Designing a nanobody against an addiction module antidote protein

Target, the addiction module antidote protein: MTNVKTSRFDVAEYLTDETLINAYLNEALSDGSPSDFIQALNDVARAKGMNELAEKTGIRRESLYKTLQSEKPRFDTMLKIIDGMGLQVTLTPKASHEPLAEA

Starting nanobody, numbered sequentially along the chain: EVQLVESGGGLVQPGRSLTLSCAASGFTFSMFESGWYRQAPGKQRELVAAIIGVITKYIDSVRGRFTISRDNAKNSIYLQMNSLRPEDTALYYCAREKDDSSSDTVEEYWGQGTQVTVSS

All structures and effects on binding here are computed estimates, with no experimental test behind them.

1. Q: The nanobody's K57, in CDR2, rests against target F9 and Y14. What does K57W do? A: Predicted affinity falls sharply, and no reliable binding pose emerges. Tryptophan may be too bulky for a space where slender lysine fits beside the rings.

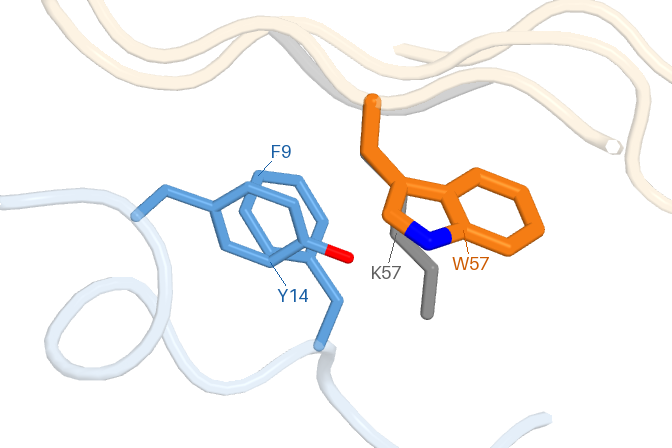
K57W is overlaid on the earlier pose near target F9 and Y14, with the old side chain gray, the new one orange and target residues blue. Here and below, any dashes link polar atoms that lie close in one sampled model; only those that persist from model to model count as bonds in the text.

2. Q: Also in CDR2, I52 touches target F9 and V11. How does I52M fare? A: It ranks lower than the start, which remains the current lead. The pose is uncertain, but flexible methionine may fill this hydrophobic spot less snugly than branched isoleucine.

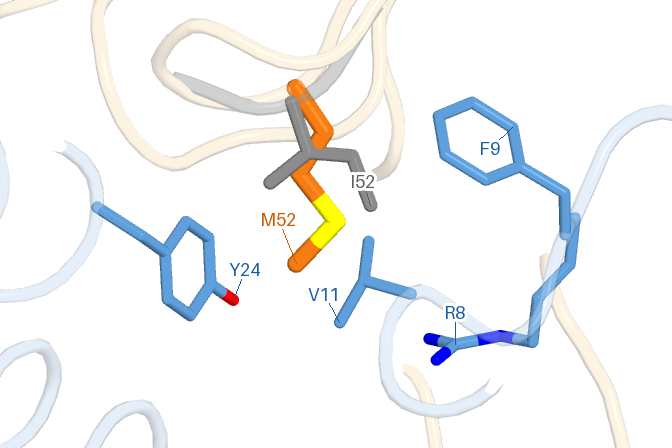
I52M is shown with target R8, F9, V11 and Y24.

3. Q: CDR2's I55 sits among target F9, V11, Y14, L15, L20 and Y24. What happens with I55V? A: Computed binding goes up, making this the current lead. Valine keeps all those partners except L15, and the binder's V54 now reaches target E27. A slightly smaller hydrophobic group probably lets the loop settle more comfortably.

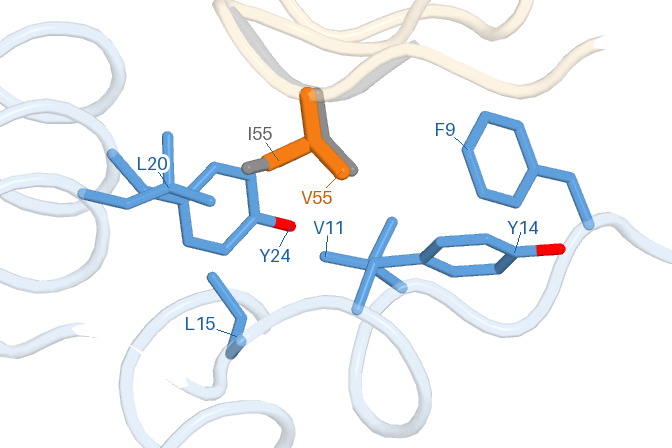
I55V is shown among target F9, V11, Y14, L15, L20 and Y24.

4. Q: D104, in CDR3, has no lasting contact with the target. Does D104P matter? A: The swap is predicted to be harmless but no help, and is not kept. Proline makes no stable contact either, which probably explains the tie.

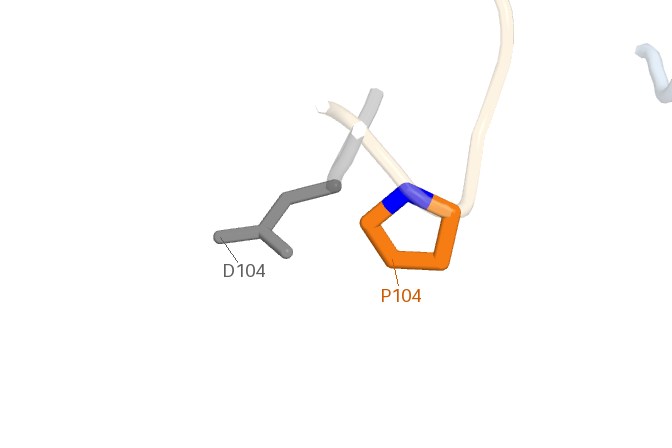
D104P is shown with no target residue close enough to draw.

5. Q: What if I52E puts a charge where the binder's isoleucine meets target F9 and V11? A: The design ranks far lower and has no dependable pose. Burying a carboxylate against nonpolar side chains is likely costly, since it must shed water with nothing to pair with.

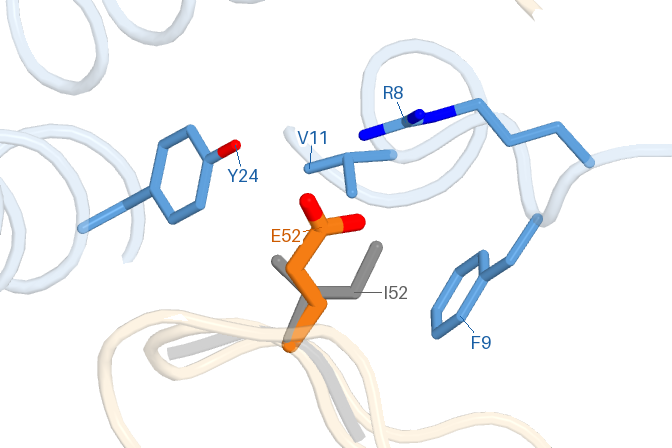
I52E is overlaid on the earlier pose near target R8, F9, V11 and Y24.

6. Q: In CDR2, A50 touches target F9, while K57 touches F9 and Y14. What comes of A50F+K57W? A: Computed binding goes down steeply, and the complex cannot be modeled with confidence. Crowding is plausible, but K57W alone was already very harmful, so the effect of A50F is unknown.

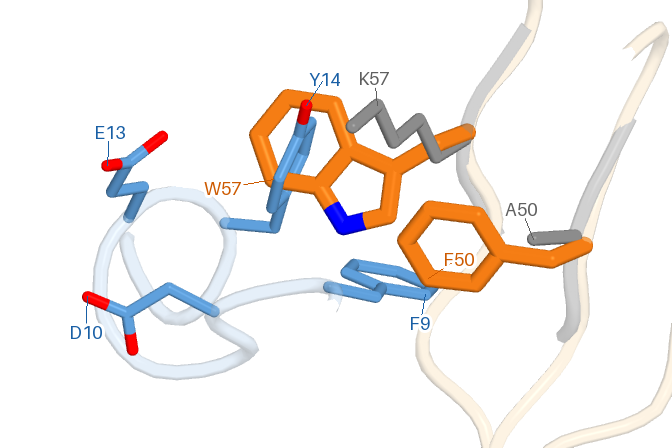
A50F+K57W is overlaid on the earlier pose near target F9, D10, E13 and Y14.

7. Q: CDR1's F32 has no steady partner, and CDR2's G53 only grazes target E27. How does F32R+G53A do? A: It ranks higher and becomes the current lead. A53 nestles against target Y24 and E27, while the binder's V54 loses E27. R32 lands near target R8, a normally unfavorable pairing of like charges. The added packing may explain the gain, though neither swap is tested alone.

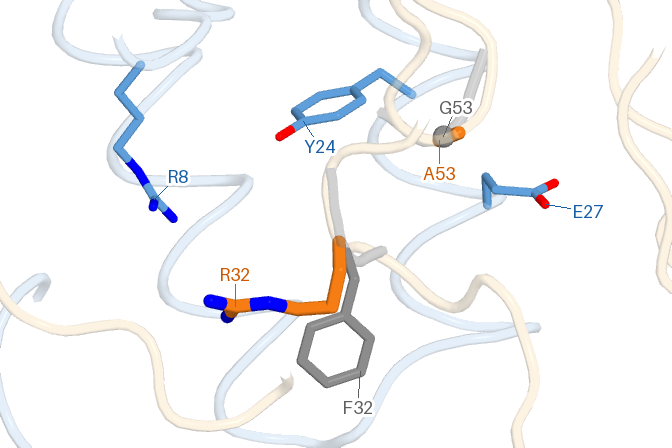
F32R+G53A is shown with target R8, Y24 and E27.

8. Q: The binder's K57 lies against target F9 and Y14, and CDR3's V106 brushes target R8. What about K57I+V106Q? A: Predicted affinity falls. I57 retains both aromatic partners and Q106 presses against R8, but the binder's V55 loses target F9. That loss may outweigh the new contact, and either swap could be responsible.

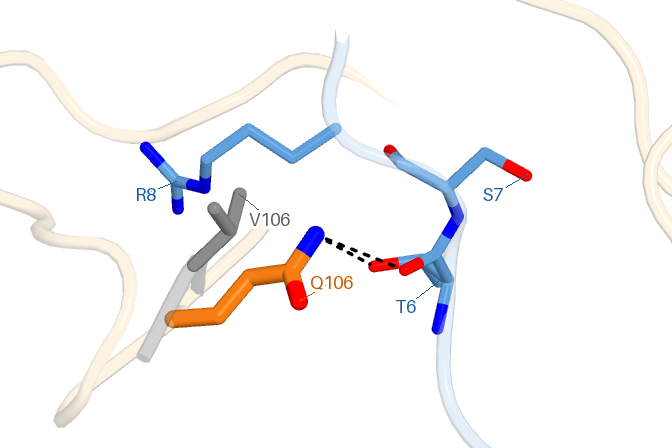
V106Q is shown with target T6, S7 and R8.

9. Q: I52T keeps a branched binder side chain at the position touching target F9 and V11. How does it compare? A: It is predicted to be very harmful, and no trustworthy pose results. Threonine is smaller and more polar, so it probably covers this hydrophobic patch poorly.

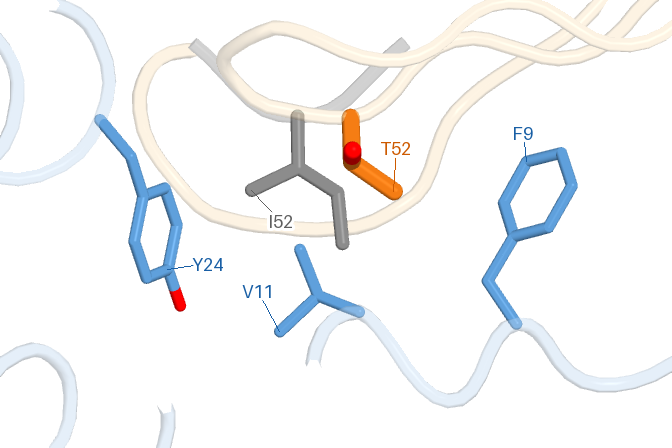
I52T is shown with target F9, V11 and Y24.

10. Q: CDR1's M31 contacts target Y24, E27, A28 and D36, and CDR3's E97 forms a salt bridge with target R8. What does M31V+E97D do? A: Computed binding goes far down. D97 keeps the bridge, but V31 trades target Y24 for D31 and G32. Although the binder's V54 regains target E27, its I52 loses V11, R70 loses a salt bridge to D31, and N72 loses a hydrogen bond to E27. The shorter side chains may shift the whole fit, but their effects cannot be separated.

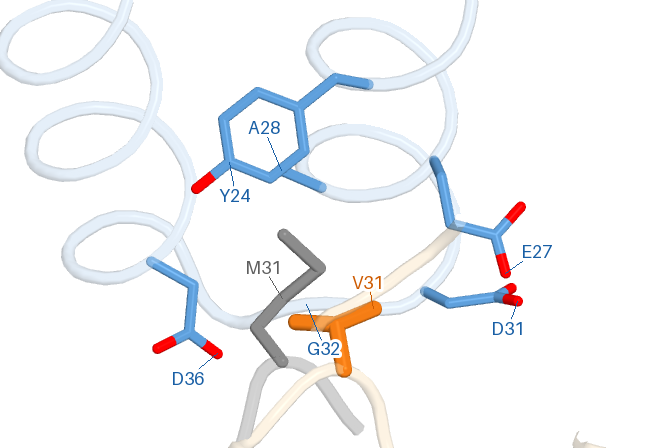
M31V is shown with target Y24, E27, A28, D31, G32 and D36.

11. Q: In CDR1, S30 skims target D31, G32 and D36, while E33 leans on target F9 and hydrogen-bonds to its backbone. Where does S30G+E33K rank? A: About level, so the current lead stays. G30 still skims D31. K33 keeps touching F9 but bonds to the backbone of target S7 instead. Around target R8, the binder's K57 gains a bond to the backbone, R32 is no longer close, and E97 loses its salt bridge. These changes may cancel out.

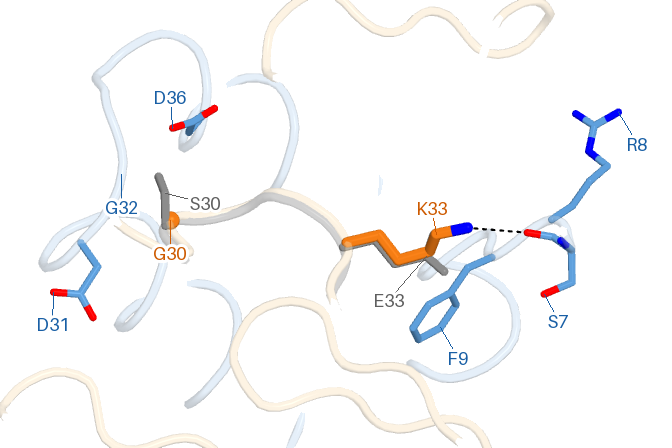
S30G+E33K is shown with target S7, R8, F9, D31, G32 and D36.

12. Q: CDR2's T56 makes only glancing contact with target F9 and Y14. What follows from T56Y? A: The design ranks lower. Tyrosine engages those rings no more than threonine did. The backbone of the binder's S103 gains a hydrogen bond to target R8, and its R32 no longer sits near that charge. These contacts do not explain the decline.

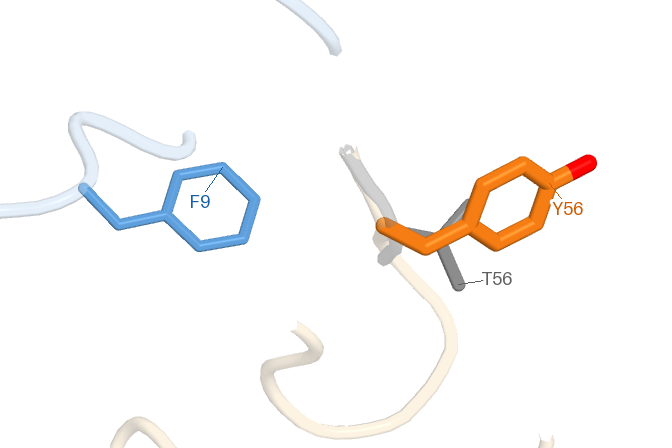
T56Y is shown with target F9.

13. Q: CDR2's V54 lies against the target's helical L20, A23 and Y24. What is the effect of V54T? A: Predicted affinity falls a long way. Threonine has nearly the same shape but keeps only faint contact with these residues. A hydroxyl in place of a methyl probably suits this nonpolar surface poorly.

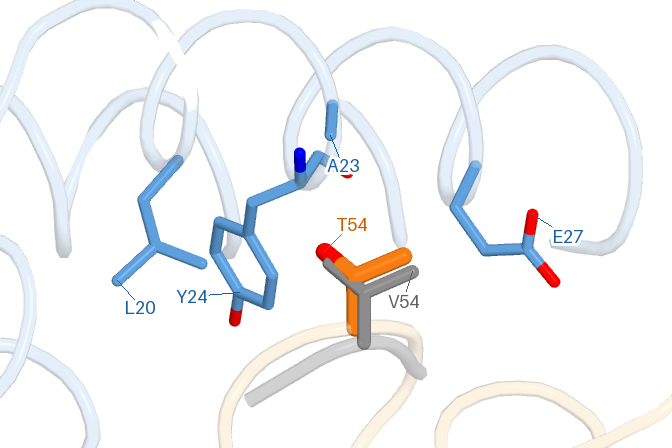
V54T is shown with target L20, A23, Y24 and E27.

14. Q: The binder's E33 touches target F9 and bonds to its backbone. How does E33Q fare? A: It is predicted to be helpful and joins the current lead. Q33 hydrogen-bonds to the backbone of both target S7 and F9, and lies against R8 and F9. In CDR3, V106 gains a backbone-to-backbone bond with target T6, which E108 now also touches and bonds to. An amide can both donate and accept hydrogen bonds, which likely helps secure this target loop.

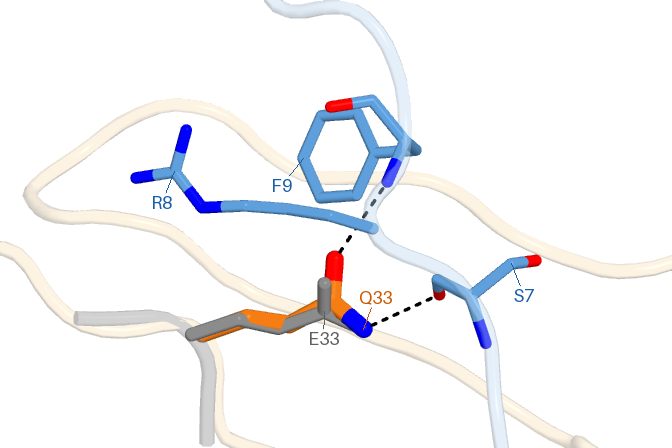
E33Q is shown with target S7, R8 and F9.

15. Q: The binder's I52 now contacts target R8, F9 and V11. What happens with I52Y? A: Computed binding goes down sharply. Tyrosine keeps F9 and V11 but exchanges R8 for target Y24. Among other shifts, the binder's M31 loses Y24, and S30 touches target D31 without its former hydrogen bond. The large ring may be pushing CDR1 aside.

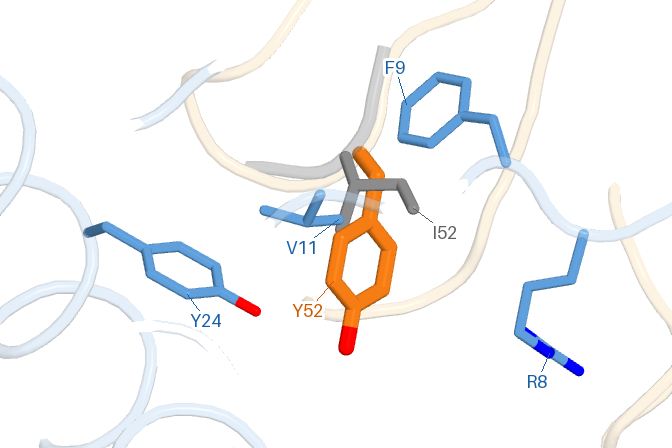
I52Y is shown with target R8, F9, V11 and Y24.

16. Q: The binder's T56 still just brushes target F9 and Y14. What does T56R do? A: Predicted affinity is essentially unchanged, and the swap is not kept. Arginine touches those residues just as lightly, and the binder's V55 loses target L20. A flexible, charged side chain may be tolerated at this edge because it can stay in water.

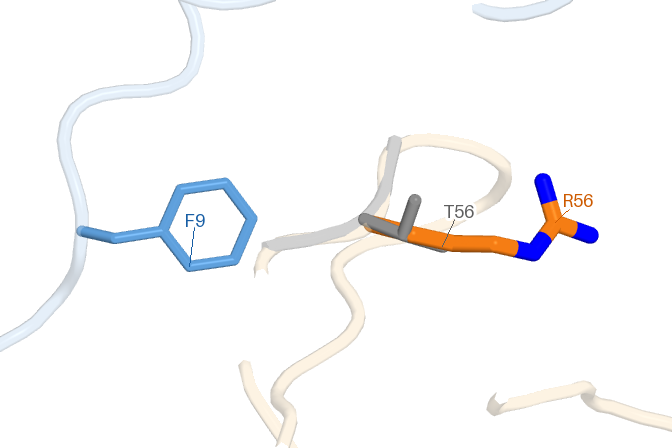
T56R is shown with target F9.

The best of the series is design 14, which carries F32R+Q33 in CDR1 and G53A+I55V in CDR2, the glutamine coming from E33Q. It ranks far higher than the start, and its interface is modeled with confidence.

Its sequence: EVQLVESGGGLVQPGRSLTLSCAASGFTFSMRQSGWYRQAPGKQRELVAAIIAVVTKYIDSVRGRFTISRDNAKNSIYLQMNSLRPEDTALYYCAREKDDSSSDTVEEYWGQGTQVTVSS

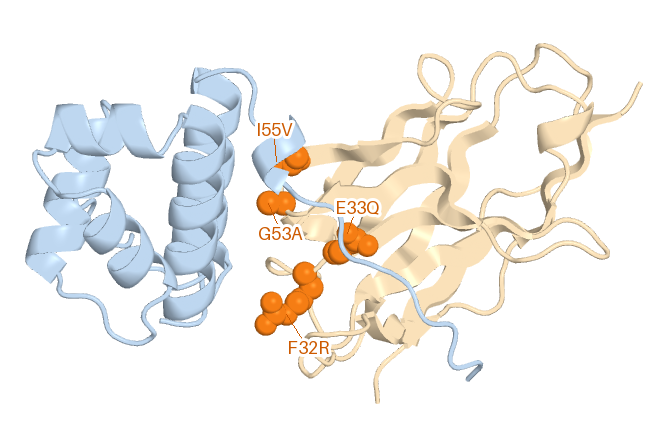
The final complex shows the target in pale blue and the binder in pale orange, with side chains that differ from the start as orange spheres.

The predictions favor a binder whose CDR2 places compact hydrophobic side chains on the target's F9, V11, Y14, L20, A23 and Y24. That means isoleucine at binder position 52, where every alternative tried ranks lower, and valine at 54 and 55, flanked by A50 and K57. The binder's M31 and A53 extend the packing over target Y24 and E27, although the benefit of A53 is seen only together with R32.

Around this core, the models favor matched polar groups. Glutamine at binder position 33 bonds to the backbone of the target's S7–F9 loop, while V106 and E108 hold target T6. The binder's E97 pairs with target R8, and its R70 with target E27 and D31.

The predictions argue against polar side chains at binder positions 52 and 54, large aromatics at 52, 56 and 57, and shortening 31 and 97 together.